# Binding a leucine among arginines on a DNA repair methyltransferase

One leucine stands out on an arginine-rich helix of bacterial methylated-DNA--protein-cysteine methyltransferase, a greasy spot amid positive charge. Here a 64-residue minibinder meets that helix and its surroundings. All structures and effects on binding are computed, and none has been tested experimentally.

Target: MDAAALDDAVRRHFAIAAAHPDGLSLGILDSPLGPLLAATDHAAVVLLEFAEPARLDRQLQRLRLHFPMAASLRDSPLLGQLKRELQQYFDGTRTRFDVPLSFPGTPFQRRVWQQLLTIPYGETRAYEDLAAELGAVSAARAVGTANGSNRLAILIPCHRVVNKNGSLGGYGGGLWRKQHLLTLESAQRSLL

Starting binder: MKIKVKQFVRKNGTLYFIVKNPDGTEKEFDTFDELFDYLRENYFPDILDDDELEDKILDLVEIQ

Backbone model:
């Protein structure tokens, strides 16, 4: 996916502006697992999802349901920081992200996402165990649903949640990406 | 029965949604996530896949 394709898609769904205080900065970031669609507001990263050319319009339509209509395709300090931290993550030299995150949601969604942020690099948790930690032993399915609603791939480590038997469960970016992320983190942890 | 869902943008740039129920009542939501939960519970309890429901809601929403 290239910058012209992103520009065309964004113009179909957003008013394009120079930097706007209430708008988004949008960009495509390269990764070993394919391009990532990224969005930031003035203060934080609000979106990081694996971009699929066939799904790009739908991804942008969904983003518009959550955030203001104006967008900028200009680079921004936060997008630059995010790009550097992701490069370091995929190079195996970064295990924690410093870029500020914004992840609005229902109270339950936010509790799940906050709990995900506590899972250390290179470790995993079972859905059942997260549900128990949240005081909702019977809510493993609801935890799975909230885990899948994460809009900040990699940054909120929903890929670190697996079934109790070790099988992967689901992942919005596809199970091959989830496996790659887990393998990357596991390999680096054994070197530390 | 038909519901109508409209998305609005406030002067400060934030979003809100209004659902007009078939009985004529209206309900306002300040976030998509609140709208999502309301619509699942009251109109689409059988759609278990979140992406499927979000896509359906996206098709319902009229942007103002």
């Amino acid at each position: 996916m290239d910058a012209a394709a992103l520009d065309d898609a964004v113009r179909r769904h957003f008013a394009i502006a120079a930097a706007h205080p209430d708008g988004l900065s949008l960009g495509i970031l390269d990764s070993p697992l394919g391009p990532l669609l990224a969005a930031t507001d003035h203060a934080a990263v609000v979106l990081l999802e694996f971009a699929e050319p066939a799904r790009l319009d739908r991804q942008l339509q969904r983003l518009r349901l959550h955030f203001p209509m104006a967008a900028s395709l200009r680079d921004s300090p936060l997008l630059g920081q995010l790009k550097r931290e992701l490069q370091q993550y995929f190079d195996g030299t970064r295990t924690r992200f410093d870029v500020p995150l914004s992840f609005p949601g229902t109270p339950f969604q936010r509790r799940v996402w906050q709990q995900l942020l506590t899972i250390p690099y290179g470790e995993t948790r079972a859905y059942e165990d997260l549900a128990a930690e949240l005081g909702a032993v019977s809510a493993a399915r609801a935890v799975g649903t909230a885990n899948g609603s994460n809009r900040l791939a990699i940054l909120i480590p929903c890929h670190r949640v697996v079934n109790k038997n070790g099988s992967l469960g689901g992942y919005g970016g596809g199970l091959w990406r989830k496996q790659h992320l887990l393998t990357l983190e596991s390999a680096q942890r054994s070197l530390l | 029965m038909k519901i109508k869902v409209k998305q609005f943008v406030r002067k400060n740039g934030t979003l809100y949604f209004i659902v007009k129920n078939p009985d004529g009542t209206e309900k306002e939501f300040d976030t998509f996530d609140e709208l999502f939960d309301y619509l699942r519970e009251n109109y689409f309890p059988d759609i278990l896949d979140d992406d499927e429901l979000e896509d359906k809601i996206l098709d319902l929403v009229e942007i103002q």

Each variant makes one or two swaps in the working design, the best binder so far, and is compared with it.

## The helices around target Gly105 and Ser149

The first variant is P22T/D33Y. Binder Pro22 lies in a loop with no steady target contact, while Asp33, on helix 1, rests against target Gly105. The calculation strongly favors the pair, which becomes the working design. Tyr33 covers target Gly105 and Thr106, and Thr22 makes no lasting contact. Replacing a charge with a ring may suit this uncharged patch, though neither swap is tested alone.

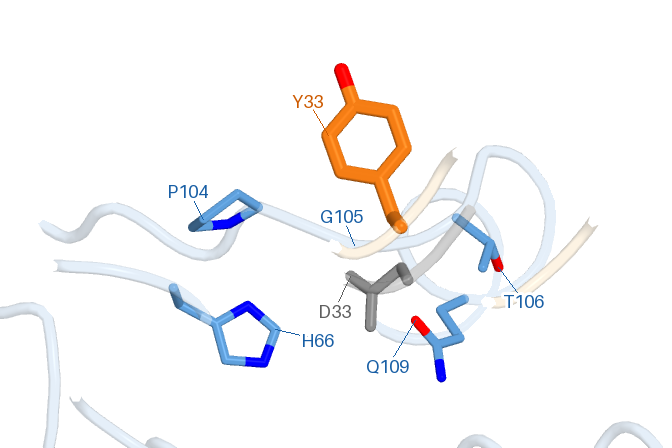
D33Y near target His66, Gly105 and Thr106, with the old side chain gray, the new one orange and target residues blue. Here and below, any dashes link polar atoms that lie close in one sampled model; some don't hold up in repeat predictions, and the text doesn't count them.

In L15P/D51T, Leu15 on binder strand 2 starts against target His66 and Pro68. Asp51, on helix 2, forms a salt bridge with target Arg62 and touches Ser149. This pair is favored too, and both swaps carry forward. Pro15 keeps the Pro68 contact, while Thr51 hydrogen-bonds to target Gln109 and packs against Thr145 and Ser149. Threonine's hydroxyl and methyl plausibly fit these polar neighbors, but proline may share the credit.

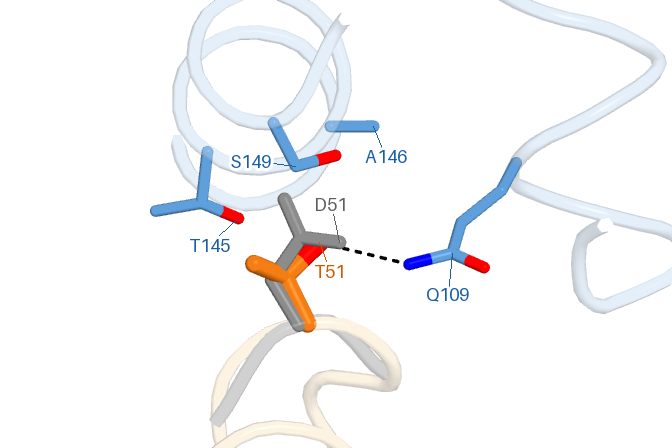
D51T by target Gln109, Thr145 and Ser149, with the old binder overlaid on the new pose.

Y33K/F36Y alters helix 1. By now binder Tyr33 hydrogen-bonds to target His66 and lies across Pro104, Gly105 and Thr106, and binder Phe36 also meets Thr106. The variant is strongly disfavored. Tyr36 still touches Thr106, but Lys33 finds no stable partner. A positive charge may be unwelcome near so many arginines, or the added hydroxyl may fit poorly.

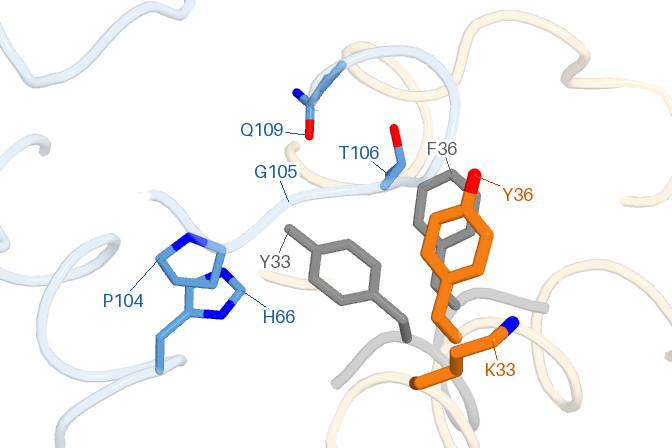
Y33K/F36Y beside target His66, Gly105 and Thr106.

Y33T removes the same ring from target His66 and the Gly105 loop, this time alone. The calculation is essentially indifferent, and Tyr33 stays. Thr33 only grazes target Gly105 and Pro107, so the ring's broad contact appears dispensable.

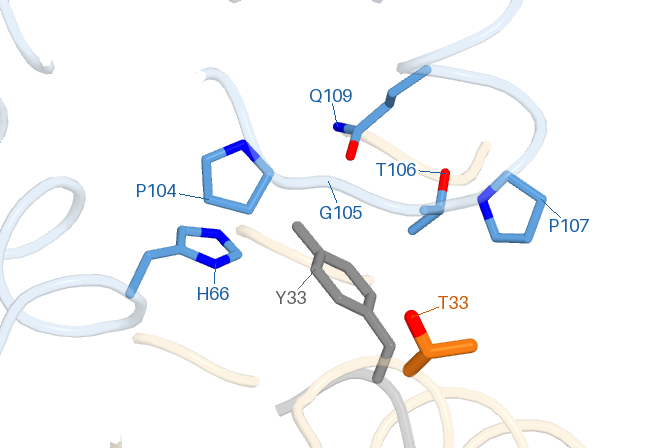
Y33T near target His66, Gly105 and Pro107.

## Along the target's arginine-rich helix

Q7L replaces a glutamine on binder strand 1 that hydrogen-bonds to target Arg64 and to the backbone at Arg64 and Leu65. It is disfavored by the calculation. Leu7 simply leans on Arg64; it has no polar group, and its branched shape may fit this spot poorly.

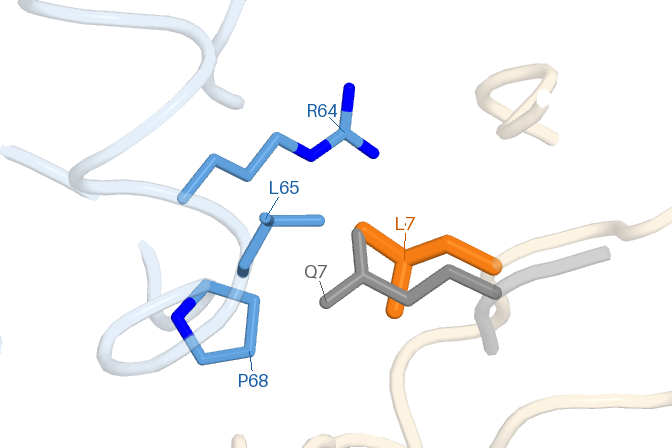
Q7L next to target Arg64, Leu65 and Pro68.

Binder Leu58, on helix 2, nestles among target Arg58, Gln61, Arg62 and Leu65. With L58M, predicted binding hardly moves, so leucine remains. Met58 touches the same residues, suggesting that target Leu65 and the hydrocarbon stems around it accept more than one greasy shape.

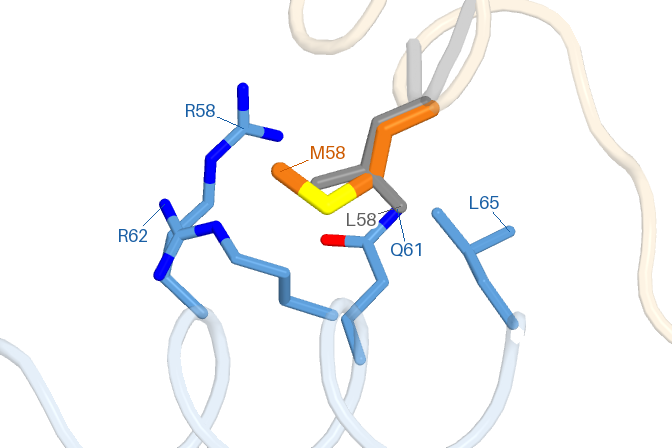
L58M among target Arg58, Gln61, Arg62 and Leu65.

E54L/D55Y takes two acids off helix 2: Glu54, which hydrogen-bonds to target His66 and Gln109, and Asp55, which pairs with target Arg62. The calculation disfavors the change. Leu54 now packs against Arg62 and Tyr55 against target Arg58, probably a poor exchange for polar bonds on a positive surface.

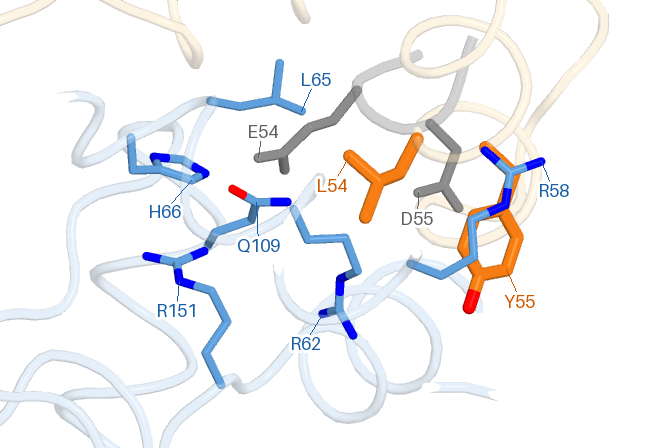
E54L/D55Y facing target Arg58, Arg62, His66 and Gln109.

Q7N/D59N shortens the binder glutamine that reaches the target backbone and neutralizes Asp59, a salt-bridge partner of target Arg58. This combination is disfavored. Asn7 hydrogen-bonds to target Arg64 but misses the backbone, and Asn59 holds Arg58 by a hydrogen bond only. Lost reach, lost charge or both could be responsible.

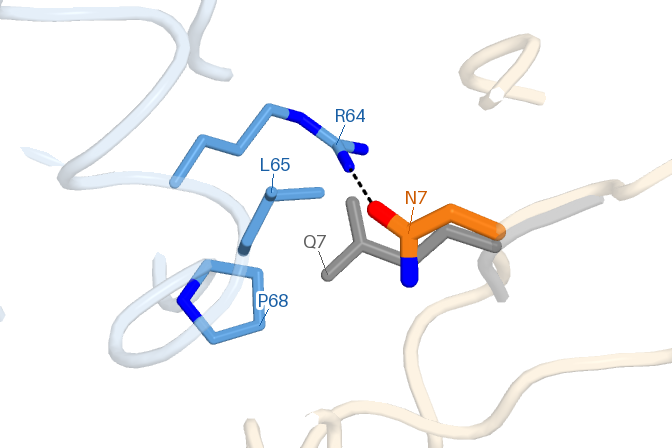
Q7N beside target Arg64 and Leu65.

D55N neutralizes only the binder aspartate paired with target Arg62. The result is about even, and Asp55 is retained. Asn55 lacks the salt bridge and makes a backbone hydrogen bond with target Arg58. Neighboring binder acids may supply enough charge without it.

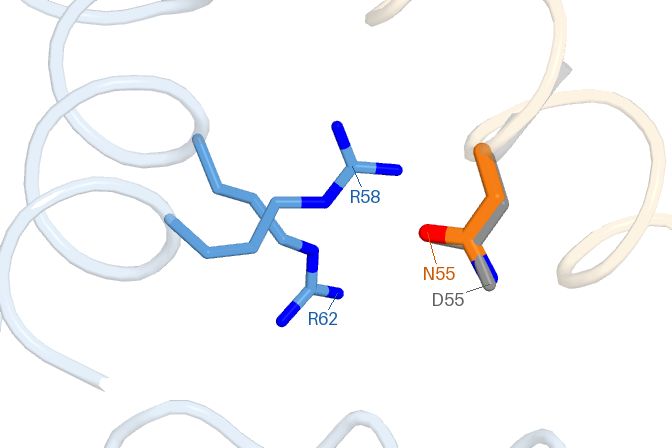
D55N near target Arg58 and Arg62.

## The start of binder helix 2

D50S/T51E changes Asp50, which hydrogen-bonds to target Thr106 and touches Gln109, and Thr51, which contacts target Gln109, Thr145 and Ser149. The calculation comes out against it. Ser50 bonds to target Ser149 and Glu51 forms a salt bridge with target Arg62. That new charge pair apparently cannot make up for the contacts surrendered.

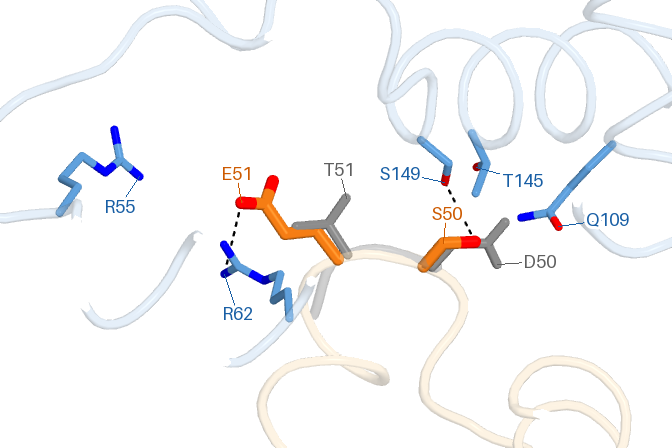
D50S/T51E near target Arg62, Gln109 and Ser149, with the old binder overlaid on the new pose.

## Around target Leu65 and His66

Q7M returns to the binder glutamine bonded to target Arg64 and the nearby backbone. It is neither favored nor disfavored, so Gln7 stays. Met7 trades those hydrogen bonds for packing on target Leu65. Shape may therefore matter more than polarity: glutamine and methionine are long and flexible, whereas leucine and asparagine branch earlier.

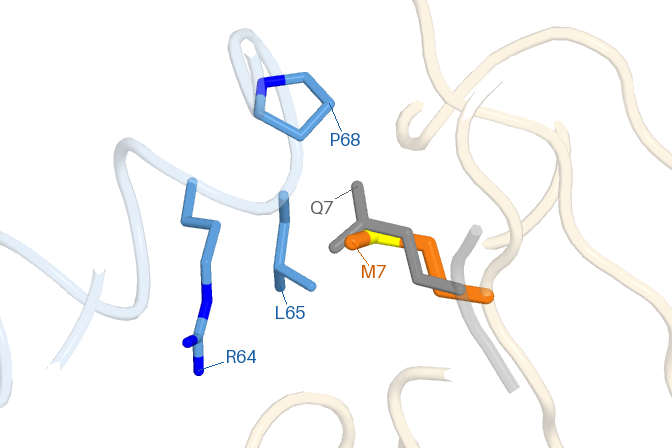
Q7M by target Arg64 and Leu65.

F17L/Y33M removes two binder rings, Phe17 on strand 2 from target Leu65, and Tyr33 from target His66 and the Gly105 loop. The calculation strongly disfavors it. Leu17 scarcely reaches Leu65, while Met33 still covers target Gly105 and Thr106. Since threonine is tolerated at 33, suspicion falls on the loss of Phe17, though that swap is not isolated.

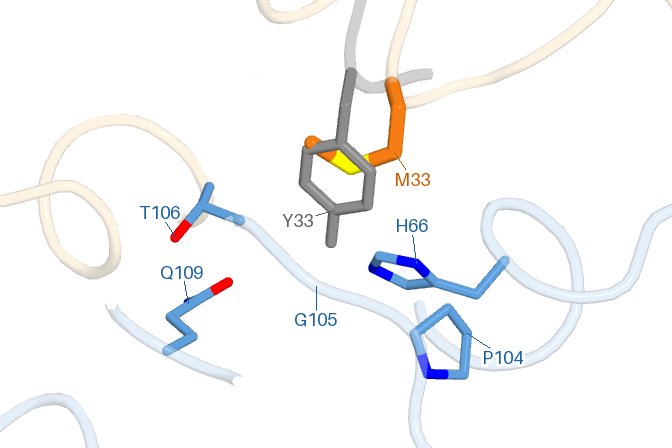
Y33M near target His66, Gly105 and Thr106.

F17L/E54Q combines the same loss of a ring on target Leu65 with an amide in place of binder Glu54, the partner of target His66 and Gln109. It is strongly disfavored as well. The binder's placement is too uncertain to read contacts from. Two poor results sharing F17L hint that the ring matters, but the missing charge could contribute.

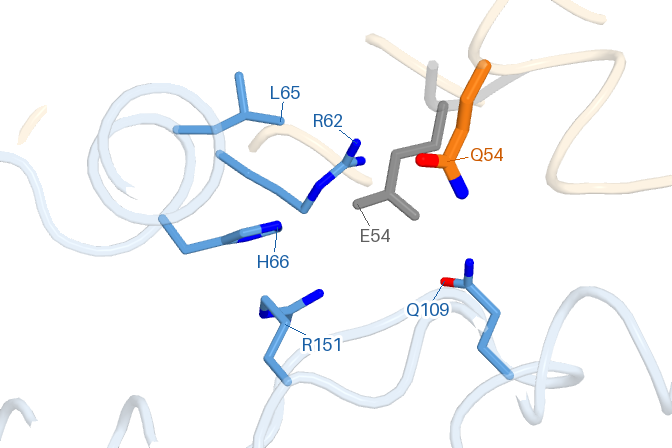
E54Q near target Arg62, His66 and Gln109, with the variant overlaid on the earlier design's pose.

In F36M/E54D, the binder gives up a ring on target Thr106 and shortens the acid reaching target His66 and Gln109. The pair is disfavored. Met36 has no persistent contact, and Asp54 pairs with target Arg62 instead. Keeping the charge is not enough in this combination, perhaps because both replacements cover less of the target.

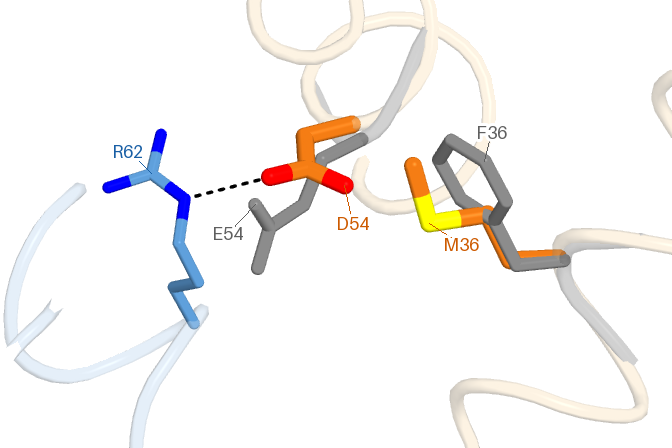
F36M/E54D with target Arg62, the old binder overlaid on the new pose.

L58I moves the branch point of the binder side chain lodged among target Arg58, Gln61, Arg62 and Leu65. The calculation favors it, and Ile58 joins the working design. It touches the same residues and loses a backbone hydrogen bond with Gln61, while binder Asp50 shifts from target Thr106 toward Thr145. The stiffer side chain may fit more snugly, but the contacts do not explain the gain.

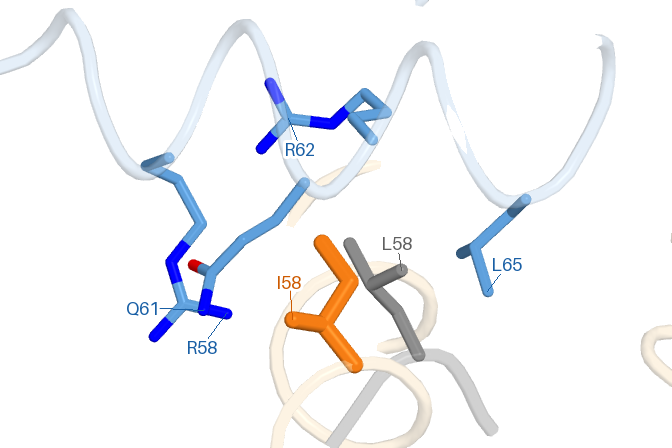
L58I among target Arg58, Gln61, Arg62 and Leu65.

## Binder strand 2

Y16W enlarges a binder residue that has no steady contact with the target. The calculation shows no real preference, and Tyr16 is kept. Trp16 also stays clear of the target, which probably explains the tie.

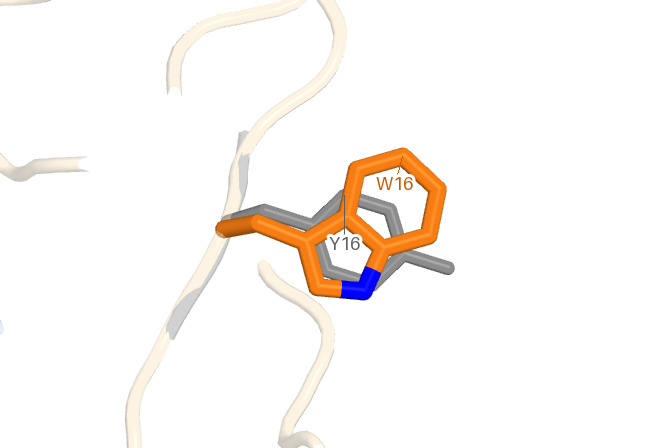
Y16W, with no target residue close enough to draw.

## What this target wants

The best design carries L15P/P22T/D33Y/D51T/L58I. It is strongly favored over the start, and its interface is predicted with confidence.

Final binder: MKIKVKQFVRKNGTPYFIVKNTDGTEKEFDTFYELFDYLRENYFPDILDDTELEDKIIDLVEIQ

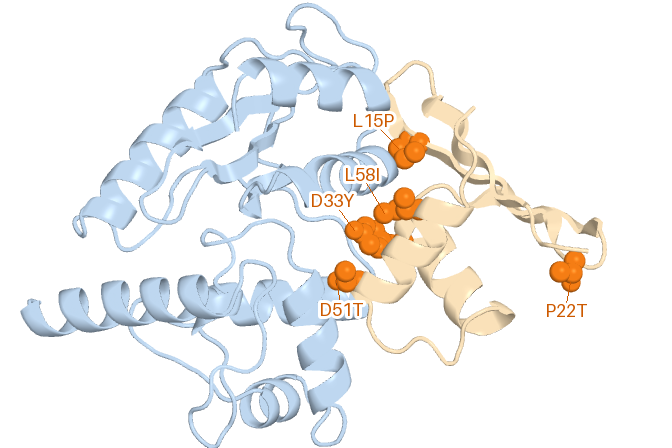
The final complex, with the target pale blue, the binder pale orange and changed side chains as orange spheres.

The predictions favor a hydrophobic collar around target Leu65, formed by binder Phe17, Phe32, Ile58 and Val61. Isoleucine beats leucine at 58, and the ring at 17 looks worth keeping. Binder position 7 prefers a long side chain, glutamine or methionine, while Val9 and Pro15 cover target Pro68.

Around that center, the modeled binder answers positive charge with acids: Glu54 pairs with target Arg62 and Arg151, Asp55 with Arg58 and Arg62, and Asp59 with Arg58. Asp55 can become neutral, but every variant changing Glu54 is disfavored, always alongside another swap. Binder Asp50 and Thr51 add hydrogen bonds, finally to target Gln109, Thr145 and Arg151. By target Gly105 and Thr106, the calculation favors an uncharged tyrosine or threonine at binder position 33, with Phe36 alongside.

It argues against leucine at 7 and, on evidence from paired swaps only, against shrinking Phe17, placing lysine at 33 or replacing the acids of helix 2 with bulky uncharged side chains.